Nanobody design against a Roseobacteraceae Hpt domain-containing protein

The target was an Hpt domain-containing protein from Roseobacteraceae, and the sequence used may represent a single domain of it. The binder was a nanobody of 118 residues.

Target sequence: MIDWNRVKILRTELGAENFADVVGLFLDEMETELPKLPHADTQSELVDLLHFLKGGALNLGFAEFSELCRDGETKATGHGPQDVNIRQIVASYHQSRACFVDGLDKIDTD

Starting nanobody: QVQLQESGGGLVQAGGSLRLSCAASGYRGRFFNMGWYRQAPGKEREFVAAIDIVGITNYADSVKGRFTISRDNAKNTVYLQMNSLKPEDTAVYYCAASDDYEDDFEYWGQGTQVTVSS

Predicted complex (target, then binder):
Amino acid sequence: MIDWNRVKILRTELGAENFADVVGLFLDEMETELPKLPHADTQSELVDLLHFLKGGALNLGFAEFSELCRDGETKATGHGPQDVNIRQIVASYHQSRACFVDGLDKIDTD
Amino acid sequence: QVQLQESGGGLVQAGGSLRLSCAASGYRGRFFNMGWYRQAPGKEREFVAAIDIVGITNYADSVKGRFTISRDNAKNTVYLQMNSLKPEDTAVYYCAASDDYEDDFEYWGQGTQVTVSS
């Protein structure tokens, strides 16, 4: 679900203080945009949203959620927006976020 | 739709200065990386400078000490201050942006011409 090796590499590259700020920024950005998925009116809007969420997910190591966003982007582009499982994507985000927050606490105490 | 729009290019004499700007629109957050590339006629596109979301910069050796990259995170805008320009700096300058740490630059502008005459 979470690629913890990527998370640790990012933390090392940014430093502990910058990492916390950047994590907060990406979580806030994804949580601002995620609720828009069910309401995307056009193929272009849906593709844009999924592409954006994929990028934020990759930065935070949300490997499973990122793959669902990529698959959804491909389906929306090739087959149309009706083939995208929006509920699965939204559910995967919330599961990933919970796992990520729990895992960060353990990393910080180690 | 993400769009990057460069401005500030033009004709300048050797030793002169130019300041390039690149404004992004249509992106839903802040880019992780922003930067500049250039391509002279008959040459491959080459890296010039980049700046990340926390302000860490990287420069090509050929411009280090003469060019300064900066960004306004609130506006998703990147700047390139070019000083002590040389004829070999003549190129089309492209703005570039990336939405994550590990991927290469994904978003590109149309380019702005910089011409340095002797």

The site lay on the target's helices. It combined hydrophobic residues (L10, L14, L25, F26, L49, F52, L58) with acidic ones (E13, E29, E33, E45, D48) and the polar or basic R6, H51 and N59. All three nanobody CDR loops reached it. Residues are numbered sequentially along each chain, without an antibody numbering scheme. The structures and binding effects described here, however plausible, were computed and not measured.

Trial 1. The replacement E106->D in CDR3 left predicted binding about the same. E106 had formed a hydrogen bond with target H51, whereas the shorter aspartate made no steady contact. Elsewhere, binder I53 gained packing against target F26, and binder Y101 against target R6. The hydrogen bond may have been worth little, or these gains may have offset its loss. The starting nanobody remained the best design so far.

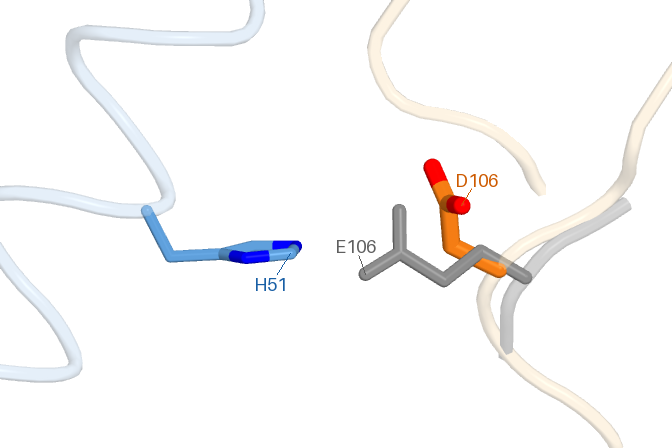
E106->D beside target H51, with the old side chain in gray, the new one in orange and target residues in blue. The close-ups each come from a single predicted structure, whose polar contacts are dashed; the text follows the consensus of the predictions, so the two can differ.

Trial 2. With G29->K in CDR1 and D100->K in CDR3, computed binding went down. G29 had only grazed target E29 and F52, and D100 had rested against target L58. The variant could not be placed reliably on the target, so neither lysine could be singled out as the cause. Both were dropped.

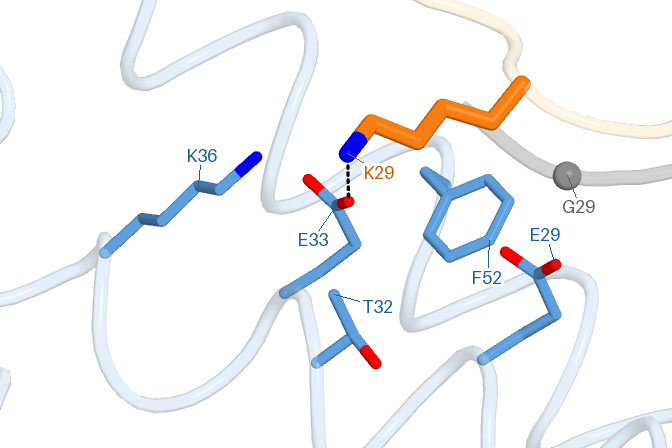
G29->K with target E29, T32, E33, K36 and F52.

Trial 3. Y101->M in CDR3 was expected to enhance affinity. The tyrosine had packed against target L10, while its backbone formed a hydrogen bond with target N59. Methionine kept both interactions and also reached target R6 and I9, and binder I53 picked up target F26. Relief from fitting a bulky, rigid ring may have mattered more than the added contacts. This became the best design so far.

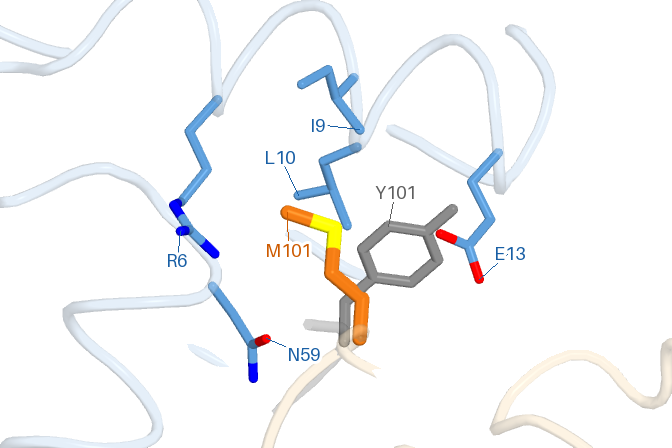
Y101->M with target R6, I9, L10, E13 and N59.

Trial 4. Predicted binding was much weaker after Y27->I in CDR1. The tyrosine had lain against target F52, and with isoleucine no dependable binding arrangement emerged. A branched aliphatic side chain may have been a poor substitute for the ring, either against the target or in supporting the loop. Y27 stayed.

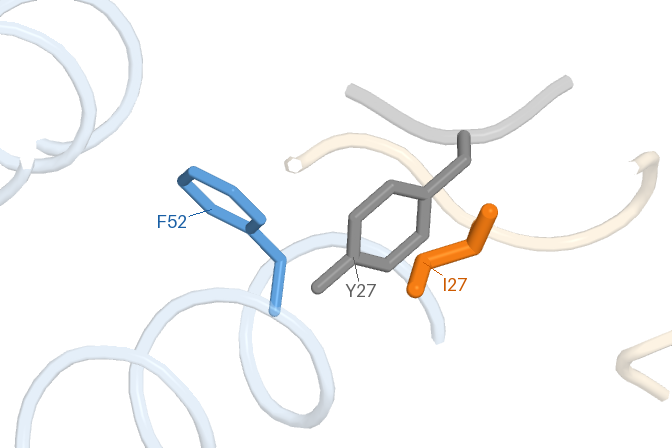
Y27->I beside target F52.

Trial 5. E106->T in CDR3 lowered computed binding. Threonine gave up the hydrogen bond to target H51, although binder D99 formed one in its place, and binder R28 lost a salt bridge to target D48. Aspartate had also lost H51 without a penalty, so that bond alone was an unlikely explanation. The missing negative charge or the disturbance at R28 may have contributed. The replacement was discarded.

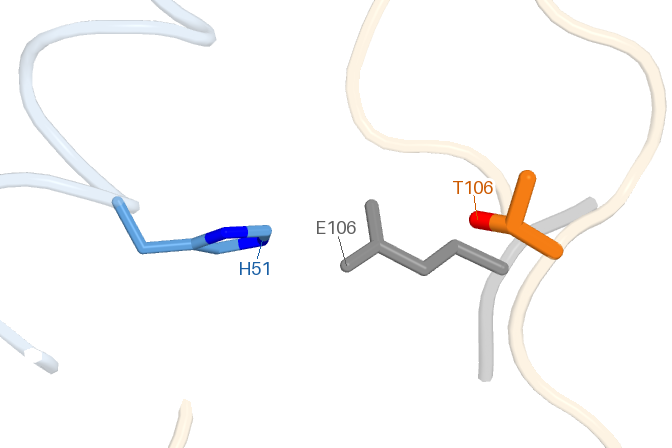
E106->T beside target H51.

Trial 6. R30->T in CDR1 made predicted binding much stronger. Arginine had packed against target L25 and formed a backbone hydrogen bond to target E29, but no salt bridge. Threonine preserved both contacts and added a second hydrogen bond to E29. A short hydroxyl-bearing side chain apparently suited this carboxylate better than a long, flexible cation did. T30 joined M101 in the best design so far.

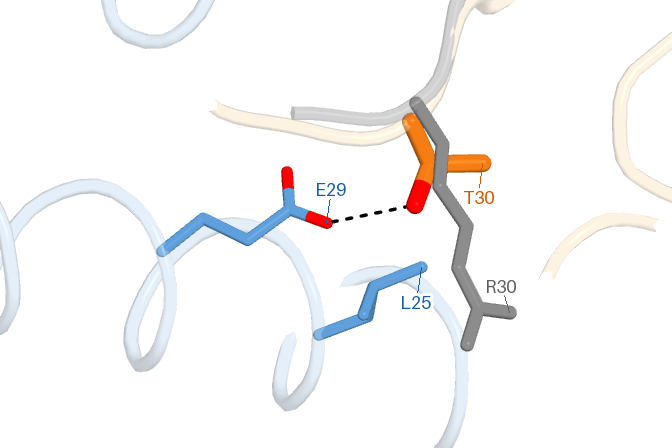
R30->T with target L25 and E29.

Trial 7. The CDR2 replacement V54->L was expected to reduce affinity sharply. Valine had sat against target L14 and N18, and leucine touched both as well as target V22. The longer contact list did not explain the loss. One possibility was that leucine, which branches farther from the backbone, fitted the space awkwardly. V54 was retained.

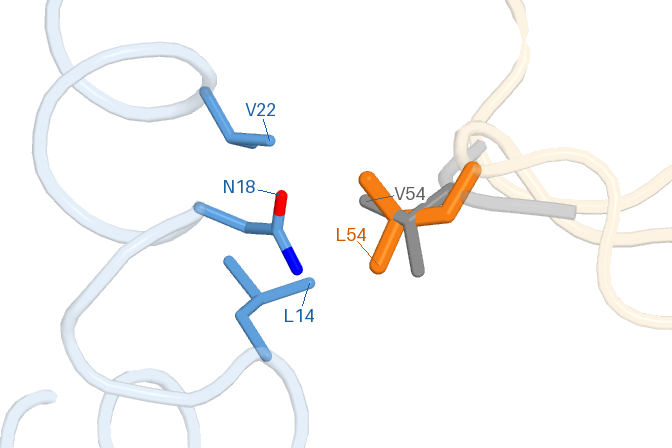
V54->L with target L14, N18 and V22.

Trial 8. Computed binding hardly moved with F32->Y in CDR1. Phenylalanine had contacted target L10, F26 and N59, while tyrosine kept the first two and exchanged N59 for L14. The ring thus remained on the hydrophobic patch, and the added hydroxyl brought no evident benefit. The best design so far kept F32.

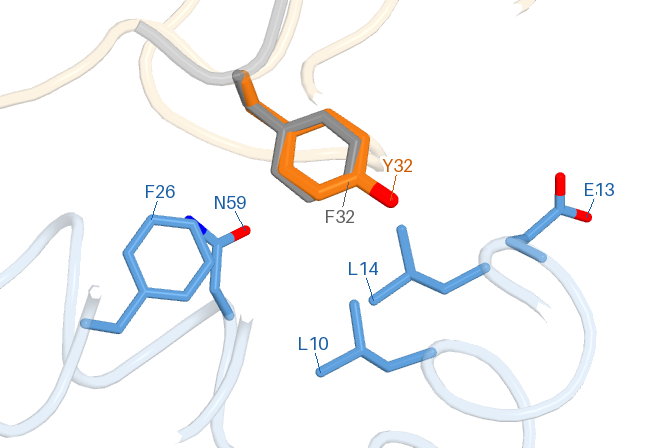
F32->Y with target L10, E13, L14, F26 and N59.

Trial 9. When R28->H and F32->W were combined in CDR1, predicted binding was far weaker. R28 had formed salt bridges with target E33, E45 and D48 and packed against L49 and F52, despite the like charge of target K36 nearby. F32 had covered target L10 and F26. The variant had no trustworthy modelled position. A short, mostly neutral histidine would struggle to bridge three carboxylates, and tryptophan might crowd the patch, but the two effects could not be separated. Neither replacement was kept.

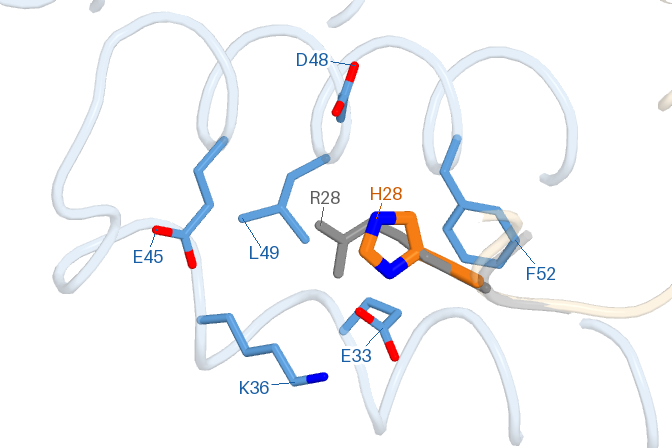
R28->H with target E33, K36, E45, D48, L49 and F52.

Trial 10. F32->L brought a large drop in computed binding. Of the phenylalanine's target partners, L10, F26 and N59, leucine retained only F26. Since tyrosine had been tolerated, the position seemed to need a six-membered aromatic ring broad enough to span L10 and F26, and hydrophobicity alone was insufficient. F32 stayed.

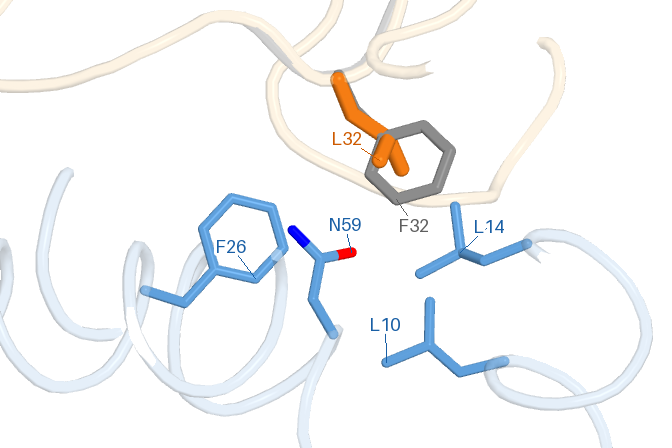
F32->L with target L10, L14, F26 and N59.

Trial 11. Predicted binding was stronger with D99->Y in CDR3. Aspartate had offered only a backbone hydrogen bond to target N59. Tyrosine kept it and packed against target F52, which binder Y27 no longer touched. Binder R28 added packing against target D48, and binder F32 shifted from target N59 toward E13 and L14. The gain plausibly came from the way tyrosine settled against F52, together with these neighboring adjustments. Y99 entered the best design so far.

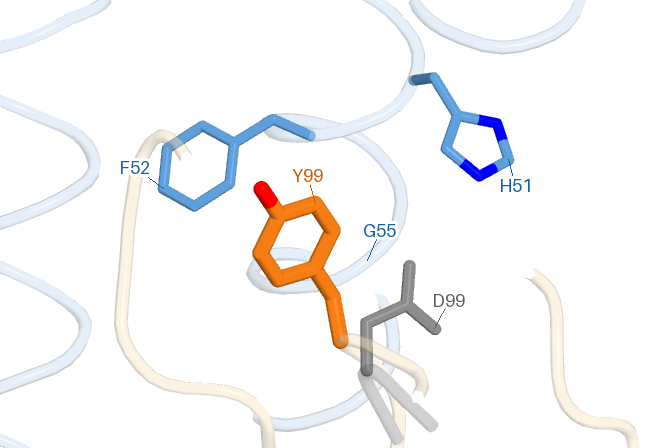
D99->Y with target H51, F52 and G55.

Trial 12. G29->L in CDR1 was expected to reduce affinity greatly. Glycine had made only marginal contact with target E29 and F52, yet the leucine variant gave no reliable complex. There may have been no room for a side chain, or the loop may have needed a backbone shape that glycine readily adopts. G29 was retained.

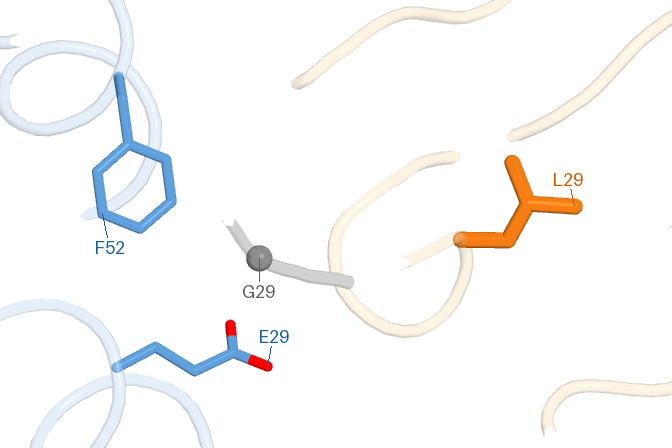
G29->L laid onto the earlier design's pose, with target E29 and F52.

Trial 13. With G29->Y, computed binding went down steeply. An aromatic ring in place of the glycine near target E29 and F52 again left the nanobody's position uncertain. All three variants carrying a side chain here had now behaved this way, which suggested a constraint of space or backbone geometry. The glycine stayed.

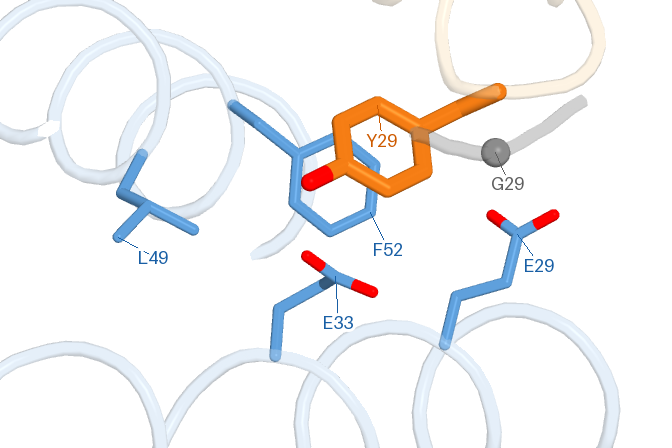
G29->Y with target E29, E33, L49 and F52.

Trial 14. Together, D52->N in CDR2 and E106->D in CDR3 strengthened predicted binding. Binder D52 had sat close to the like charge of target E13, which the neutral asparagine just brushed. D106 preserved the glutamate's hydrogen bond and packing with target H51, and binder Y107 gained packing there too. Relief of charge repulsion was a reasonable explanation, but D52->N was never tried alone, and E106->D had been neutral only in an earlier background. Both were carried forward in the best design so far.

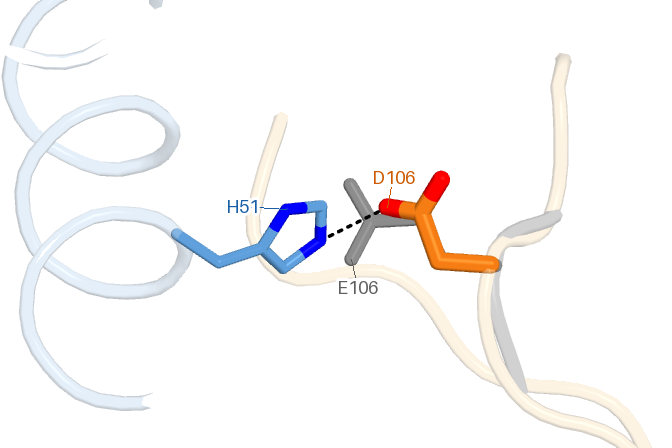
E106->D, one of the paired replacements, beside target H51.

Trial 15. V54->I in CDR2 and Y107->F in CDR3 left computed binding essentially level. Isoleucine touched target L14 and N18 as valine had, phenylalanine kept the tyrosine's packing against target H51, and binder Y99 also reached H51. Set beside the leucine result, this hinted that position 54 preferred branching next to the backbone. The Y107 hydroxyl appeared dispensable in this pairing. Neither replacement was adopted.

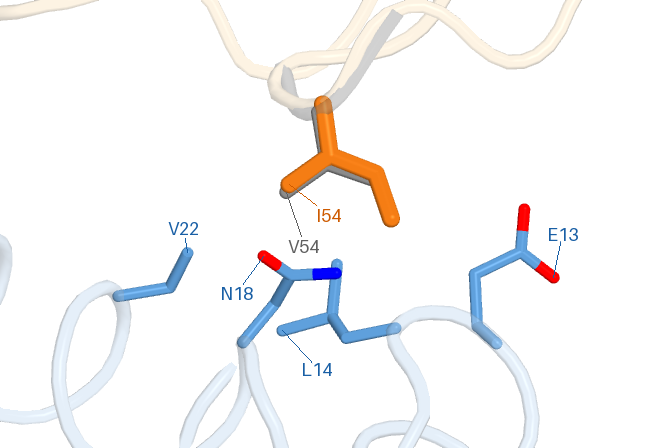
V54->I with target E13, L14, N18 and V22.

Trial 16. Y99->F in CDR3 made predicted binding far weaker. The backbone hydrogen bond to target N59 survived, but the ring moved from target F52 to H51 and G55, and binder Y27 returned to F52. Binder D100 lost target G55 and L58, and binder R28 lost its packing against target D48. The hydroxyl therefore seemed to help position the ring and its neighbors, although no hydrogen bond from it to the target was evident. Y99 was kept.

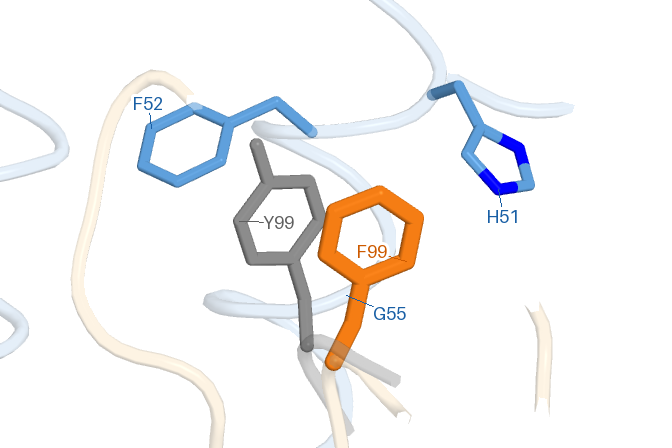
Y99->F with target H51, F52 and G55.

Trial 17. M101->S in CDR3 was expected to leave affinity roughly unchanged. Methionine's packing against target R6 and L10 disappeared, while serine kept the backbone hydrogen bond to target N59 and added another to the same residue. A polar contact may have compensated for the lost packing, and the result fitted the idea that removing the original ring had been useful. M101 remained.

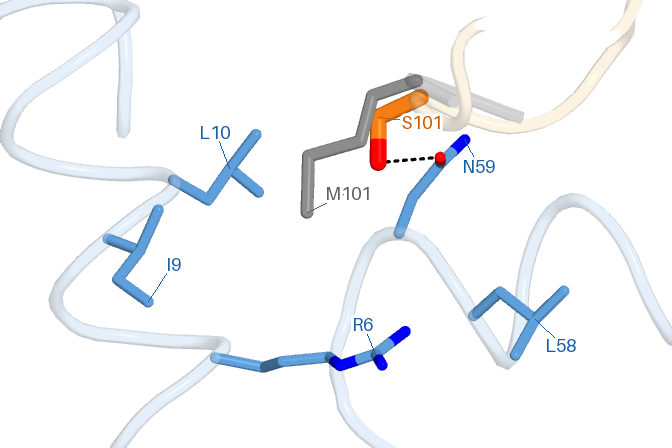
M101->S with target R6, I9, L10, L58 and N59.

Trial 18. Computed binding held steady with I53->L in CDR2 and D100->E in CDR3. Leucine packed against target V22 and F26 as isoleucine had, and glutamate matched aspartate's contacts with target G55 and L58. Binder M101 traded target R6 for E13. These conservative replacements preserved the local chemistry and were not carried forward.

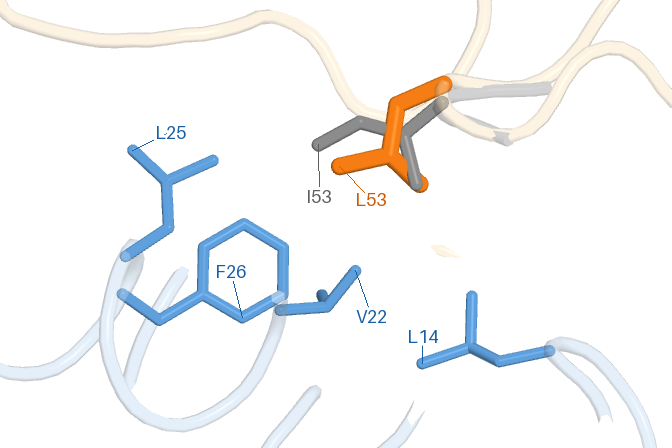
I53->L with target L14, V22, L25 and F26.

Trial 19. E102->L in CDR3 made little difference to predicted binding. The salt bridge to target R6 was lost, leucine only skimmed target R6 and L58, and binder M101 also lost contact with R6. The ion pair probably contributed little, as is common when water can reach both charges. E102 was retained.

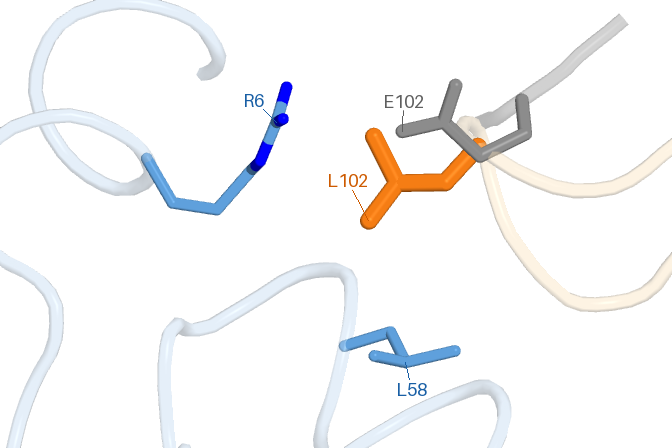
E102->L with target R6 and L58.

The best design overall came from trial 14 and carried R30->T, D52->N, D99->Y, Y101->M and E106->D. Its predicted binding was much stronger than that of the starting nanobody, and its interface was modelled with confidence.

Final nanobody: QVQLQESGGGLVQAGGSLRLSCAASGYRGTFFNMGWYRQAPGKEREFVAAINIVGITNYADSVKGRFTISRDNAKNTVYLQMNSLKPEDTAVYYCAASYDMEDDFDYWGQGTQVTVSS

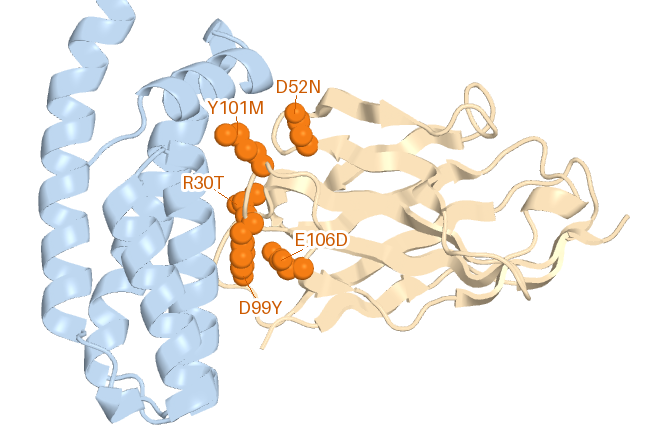
The final complex, with the target in pale blue, the binder in pale orange and side chains that differ from the start as orange spheres.

For this target, the predictions favored a CDR1 with threonine at binder position 30 to hydrogen bond with target E29, phenylalanine or tyrosine at 32 to cover target L10 and F26, and Y27 and G29 left intact. Binder R28 bridged target E33, E45 and D48 and appeared worth keeping, although it was never replaced alone. In CDR2, they favored an aliphatic residue at 53 against target V22 and F26, valine or isoleucine at 54 against target L14 and N18, and possibly a neutral residue at 52 near target E13.

In CDR3, the predictions favored tyrosine at 99 against target F52, methionine or serine at 101, and an acidic residue at 106 near target H51. Backbone hydrogen bonds from binder positions 99 and 101 to target N59 persisted, while the salt bridge from 102 seemed optional. The choices to avoid, judged by computed binding, were large side chains at 29, isoleucine at 27, leucine at 32 or 54, phenylalanine at 99 and threonine at 106.